# Mutational analysis of a minibinder for a DNA polymerase III delta subunit-like domain

The starting design is a 94-residue minibinder with three helices and an acidic tail. It sits against a largely helical target, the DNA polymerase III delta subunit-like C-terminal domain-containing protein from a Clostridiales bacterium. All structures and effects described here are predicted, and none comes from binding measurements.

Target sequence: MYKFFRNIYIVNICIKDNLENSIALILKLKQNQTFLINKYIKIAKMFGEKKLKYILNELNEIDEMYKQGDENANYRLKNLIVLI

Starting binder: MSESELLSEEEIQKRMQEKVKKYEEAAKKIKNPRKKAMAEKAIRLLKELVEKQANGDSNISDNILMLRVIFRIRLIFADDDDDDDDEDDDDDDD

A model of the two together, with the target as the first chain:
């Protein structure tokens, strides 16, 4: 899950830096996965940098809570889903 | 209280049901049959996950899937209203 959003955030940065041609390399996508690039670009443009950064930070916190056995991890995830 | 952004479990369920309803209504307006079928299938899965969550049966994996499904739905809605490829029907000449 984070990897998906991390990839979307990286794609957002690549678009801003004119590195769209390097997205496959940066994300370590195999050649049969290059169709994902256009999907990631659309999603990155849909949410924008600020919202993607918030989502990533929240997912990272949720993962840390889950690894620590914090019962509130799922509750935080449910709250995040509402905002999306 | 500084976590006013966090919703009660009841409010979460209310908001999720409203989201499902909104997506169902939007899917009815889709003209492209393929896009409509894709949206309706994804929304059906979301509805099942929301009901599982309401029953207290959703684990973190179910909610991660719900998040992925919501993204798929939003991508379907965002993409195709100005898609010129709808003219694939031109091959349907006779």
């Amino acid at each position: 899950m984070y990897k998906f959003f991390r990839n979307i955030y990286i794609v957002n940065i690549c678009i801003k830096d004119n590195l769209e041609n390097s997205i496959a390399l940066i994300l370590k996508l195999k050649q049969n996965q290059t169709f994902l690039i256009n999907k990631y670009i659309k999603i990155a443009k849909m949410f924008g940098e600020k919202k993607l950064k918030y989502i990533l930070n929240e997912l990272n916190e949720i993962d840390e809570m889950y690894k620590q056995g914090d019962e509130n991890a799922n509750y935080r995830l449910k709250n995040l889903i509402v905002l999306i | 209280m500084s976590e006013s952004e966090l919703l009660s479990e009841e409010e979460i369920q209310k908001r999720m049901q409203e989201k499902v309803k909104k997506y169902e209504e939007a899917a009815k307006k889709i003209k492209n049959p393929r896009k409509k079928a894709m949206a309706e299938k994804a929304i059906r899965l979301l509805k099942e996950l929301v009901e599982k969550q309401a029953n207290g049966d959703s684990n973190i994996s179910d909610n991660i899937l719900m998040l992925r499904v919501i993204f798929r739905i939003r991508l379907i809605f965002a993409d195709d209203d100005d898609d010129d490829d709808d003219e694939d029907d031109d091959d349907d000449d006779d």

The binder's N-terminal loop and helix 1 lie along target Y75, K78, N79 and V82. Helix 3 runs from target Y66 and N74, across a hydrophobic patch including F4, F5, I81 and I84, to K39 and F47. Each variant mutates the baseline, the best binder so far, and is compared with it.

## R74Y and D93P

This variant ranks higher and becomes the baseline. In helix 3, tyrosine keeps arginine's contact with target F47 and its hydrogen bond to the I84 backbone, and adds packing against I43, M46 and I84. The ring plausibly suits this nonpolar site better. Tail position 93 has no lasting target contact either way, though its contribution is not isolated.

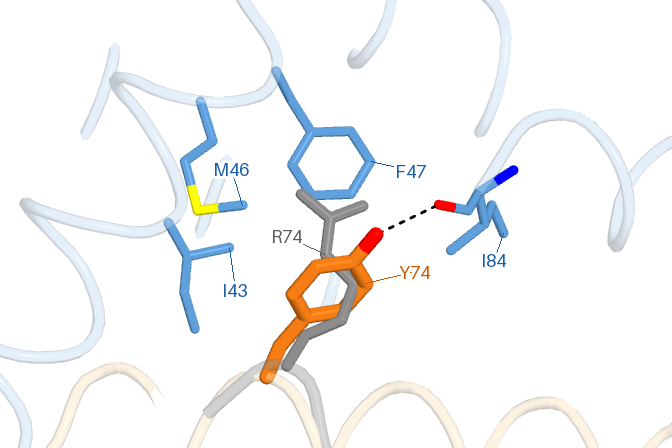
R74Y beside target I43, M46, F47 and I84, with the old side chain gray, the new one orange and target residues blue. Dashes in these pictures mark polar contacts in a single prediction; the text counts only contacts that most of the models share.

## I64M and F71G

These helix 3 mutations are far superior by the score, and both are kept. M64 rests on target L77, which isoleucine only grazed. Glycine gives up most contact with target F4, which binder L75 now reaches. Removing the ring may let the helix settle, but methionine could equally be responsible.

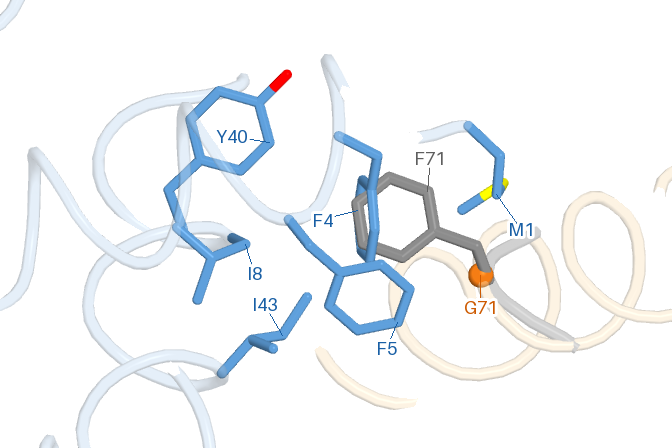
F71G with target M1, F4, F5, I8, Y40 and I43.

## E9P and G71K

The ranking is about level, so the baseline stands. Proline in helix 1 loses the salt bridge to target K78, while K71 reaches target M1 and F4. Either the effects cancel or both positions are tolerant.

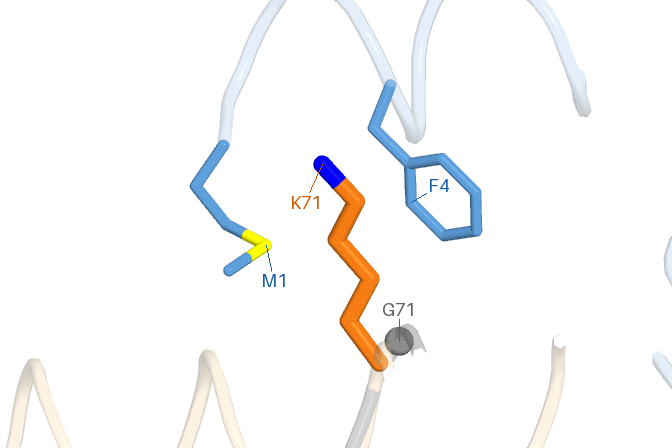
G71K with target M1 and F4.

## K19D and L67V

The variant scores much like the baseline, which stays. D19 in helix 1 loses the hydrogen bond to the target V82 backbone. The smaller V67 in helix 3 keeps target F5 and I81 but lets go of M1 and I84. New contacts from binder M16, N63 and M64 may compensate.

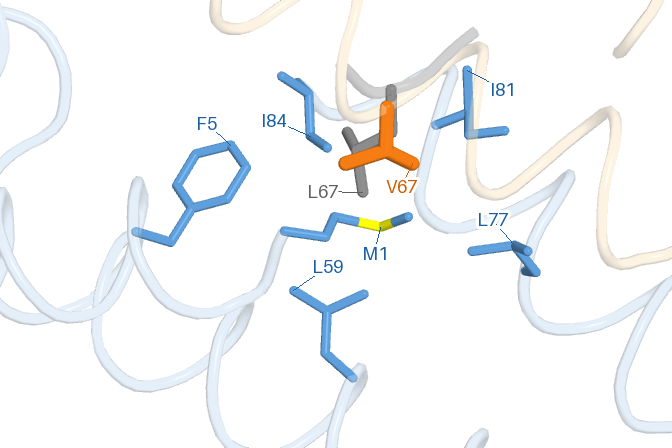
L67V with target M1, F5, L59, L77, I81 and I84.

## E9Q, N63D and Y74F

This combination ranks far lower. Q9 leaves the interface, and F74, lacking a hydroxyl, loses the hydrogen bond to target I84. D63 in helix 3 keeps asparagine's contacts but brings a charge beside target L77, a possible desolvation cost. No single cause is established.

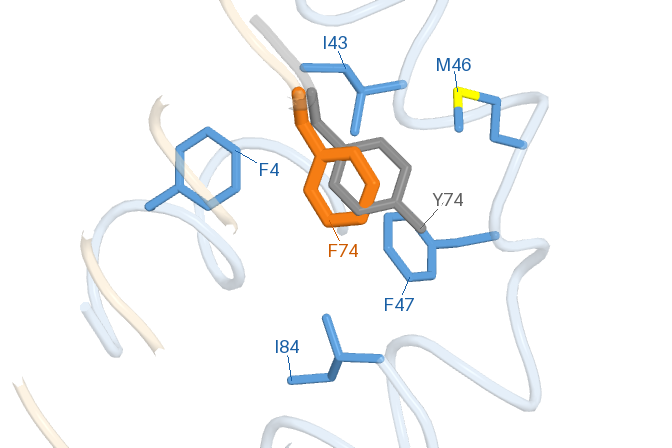
Y74F with target F4, I43, M46, F47 and I84.

## K19W and I60F

The pair is inferior by the score. F60 in helix 3 extends isoleucine's contacts with target Y66 and A73 to I62, N74 and L77. W19 trades target V82 for I81 and I84, and binder L7 and I12 also lose V82. The bulky indole may disturb the seating of helix 1.

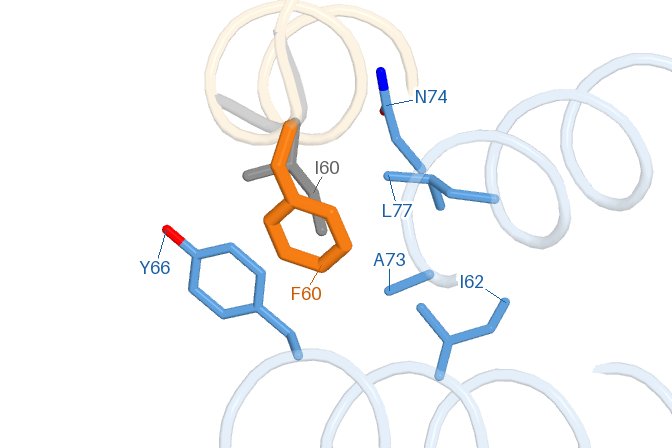
I60F with target I62, Y66, A73, N74 and L77.

## L6V, R68G and Y74W

The result is a much lower rank. V6 in the N-terminal loop keeps target Y75 but loses R76 and N79, and G68 in helix 3 nearly abandons target M1. W74 gains target F4, F5 and I84 packing but loses M46 and the hydrogen bond. An oversized ring or a second helix-weakening glycine could be responsible.

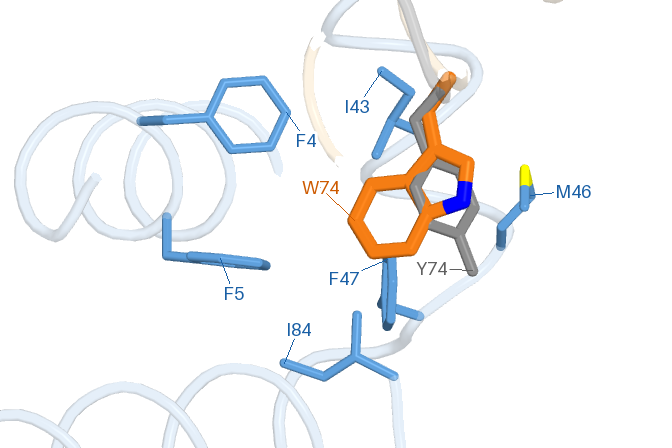
Y74W with target F4, F5, I43, M46, F47 and I84.

## L7I, N63T and L67I

These mutations leave the score essentially unchanged and are not kept. Loop residue I7 preserves the backbone hydrogen bonds to target Y75 and N79 and the contact with V82. T63 still hydrogen-bonds to target N74, and I67 exchanges target M1 and I84 for L77. The conserved chemistry probably explains the tolerance.

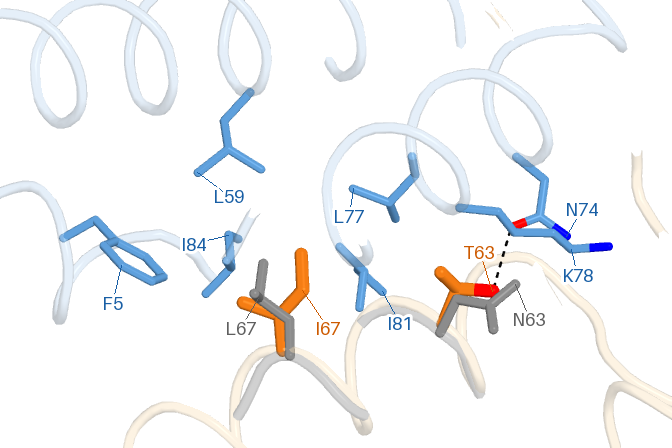
L67I and N63T with target F5, L59, N74, L77, K78, I81 and I84.

## L6K, N63K and Y74R

This variant is far inferior by the score. K6 retains only target Y75. K63 loses the hydrogen bond to target N74 and sits beside K78, where like charges may repel. R74 keeps its hydrogen bond but gives up target I43 and M46, again suggesting that this site prefers nonpolar bulk.

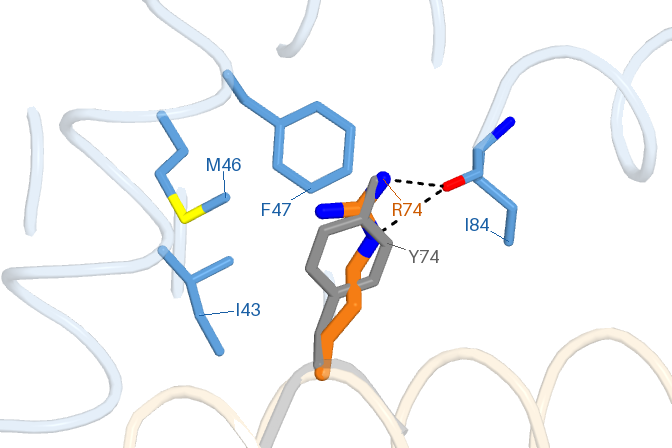
Y74R with target I43, M46, F47 and I84.

## L7Q and Y74D

The rank falls sharply. Q7 keeps its backbone hydrogen bonds but loses target V82. D74 only brushes target I43, forfeiting tyrosine's packing and hydrogen bond. Both replace hydrophobic contact with polar groups, a likely reason for the fall.

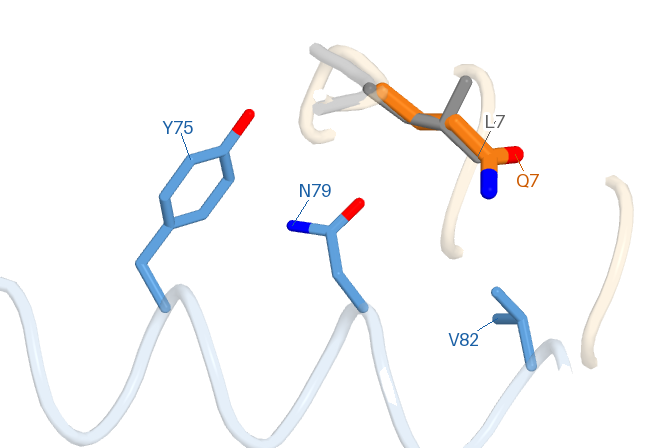
L7Q with target Y75, N79 and V82.

## E3M, L6K and L75M

The variant is superior by the score, and all three mutations enter the baseline. M3 in the N-terminal loop meets target L83, as glutamate did, while K6 makes only marginal contact. M75 in helix 3 keeps leucine's target partners F4, K39, Y40 and I43, and binder D80 gains a salt bridge to target K42. Methionine may fit these surfaces better, but the contacts do not clearly explain the gain.

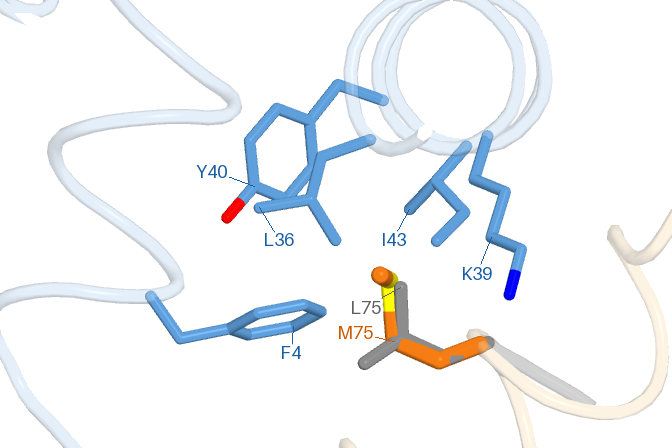
L75M with target F4, L36, K39, Y40 and I43.

## R68W and M75Y

Together these rank much lower. W68 contacts target M1, just as arginine does. Y75 shifts toward target L36, keeping K39 but leaving F4, Y40 and I43, and binder L67 and Y74 also lose contacts. The rigid ring probably cannot fit where methionine lies.

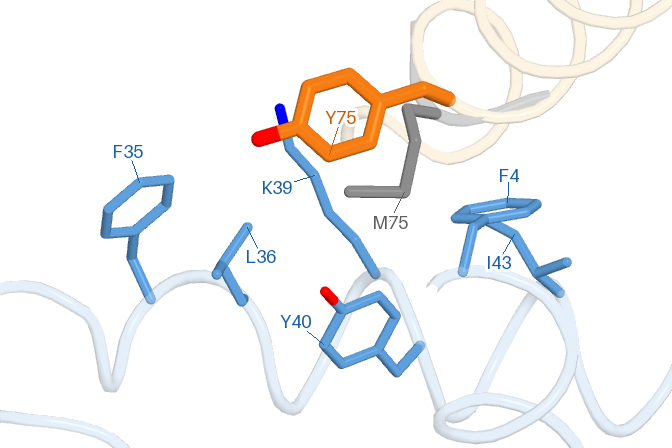
M75Y with target F4, F35, L36, K39, Y40 and I43.

## I60F and D82L

The score barely moves, and the baseline is retained. F60 again adds target I62, N74 and L77, while tail position 82 stays off the interface. Extra contact brings no evident benefit, and K19W becomes the likelier cause of the earlier decline.

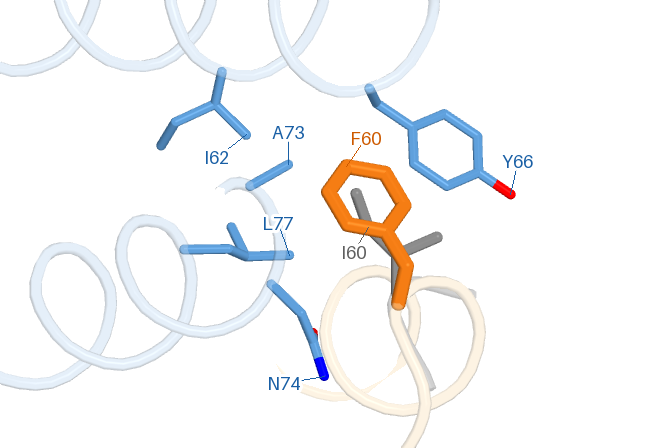
I60F with target I62, Y66, A73, N74 and L77.

## N63L, R68K and Y74I

By the score, this set is far inferior. L63 adds nonpolar contact but cannot hydrogen-bond to target N74, and binder S58 loses its bond to that residue too. K68 scarcely reaches target M1. I74 keeps target I43 and F47 but loses M46 and I84.

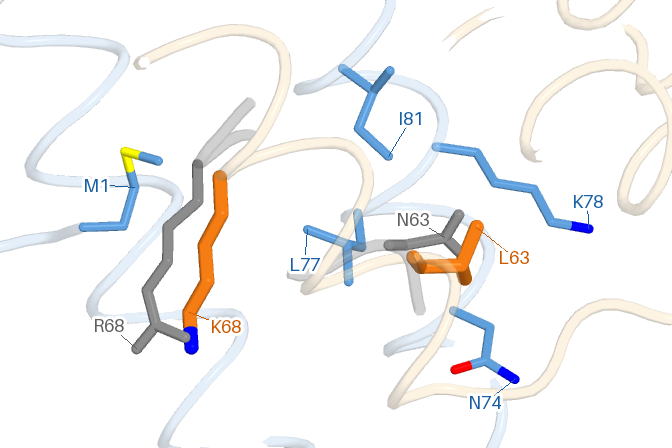
N63L and R68K with target M1, N74, L77, K78 and I81.

## I60F, Y74I and D92F

This variant ties roughly with the baseline and is set aside. F60 broadens its contacts as before, tail residue F92 makes no persistent contact, and I74 again holds only target I43 and F47. That points to N63L or R68K in the preceding decline.

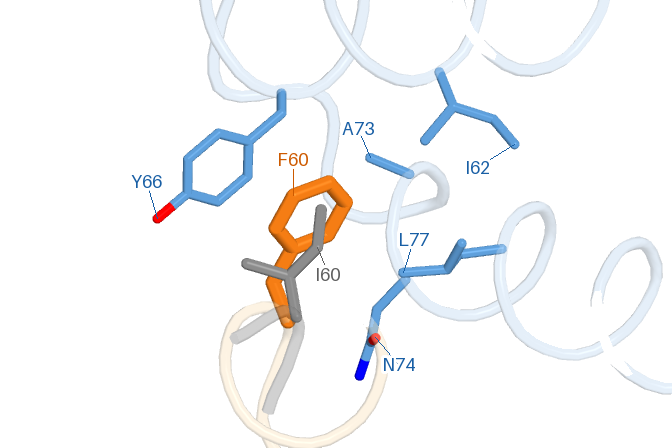
I60F with target I62, Y66, A73, N74 and L77.

## E9M, K19E and A78L

The combination ranks well below the baseline. M9 swaps the target K78 salt bridge for packing against Y75 and K78, and E19 leaves the target. L78 in helix 3 loses target K39 and the backbone hydrogen bond to K42. Since proline at 9 and aspartate at 19 appeared in neutral variants, crowding by leucine is a plausible cause.

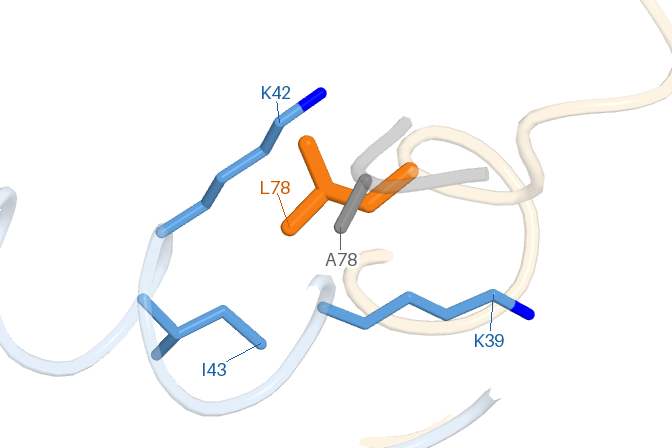
A78L with target K39, K42 and I43.

## Y74I and E87Y

The rank is about the same, leaving the baseline in place. Tail position 87 remains free of the target, and I74 again keeps target I43 and F47 without a hydrogen bond. That bond appears dispensable, so its loss alone is unlikely to explain the Y74F and Y74W variants.

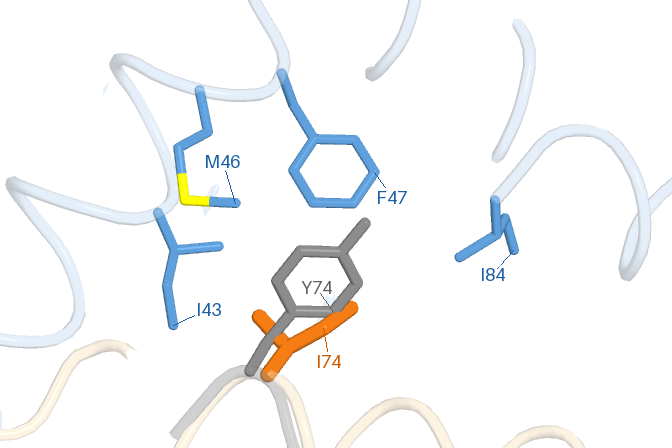
Y74I with target I43, M46, F47 and I84.

## Final design and target preferences

The best design carries E3M, L6K, I64M, F71G, R74Y, L75M and D93P. It ranks far higher than the start, and its interface is predicted with confidence.

Final binder: MSMSEKLSEEEIQKRMQEKVKKYEEAAKKIKNPRKKAMAEKAIRLLKELVEKQANGDSNISDNMLMLRVIGRIYMIFADDDDDDDDEDDDDDPD

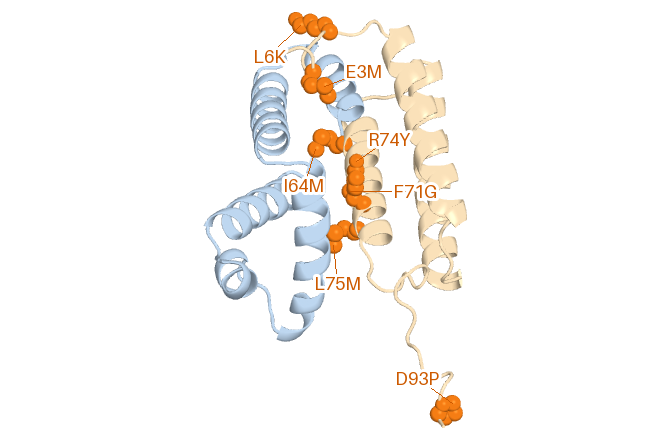
The final complex, with the target pale blue, the binder pale orange and side chains that differ from the start as orange spheres.

Because mutations come in groups, single-position preferences are inferences. The predictions favor a well-fitted hydrophobic face on binder helix 3: tyrosine or isoleucine at 74 against target I43 and F47, flexible methionine at 75 against target F4 and Y40, and an aliphatic residue at 67 against target F5 and I81. They also favor methionine at 64 paired with glycine at 71, and a small residue at 78.

Elsewhere, they favor leucine or isoleucine at binder position 7 against target V82, and a neutral hydrogen-bonding residue, asparagine or threonine, at 63 for target N74. Binder D79 and D80 supply negative charge for target K39 and K42, and R68 is worth retaining because every variant replacing it ranks far lower.

The predictions argue against charge at binder positions 63 and 74, leucine at 63, and bulky replacements at 19, 75 and 78. A larger ring at 60 or added hydrophobic residues in the distal tail bring no predicted gain.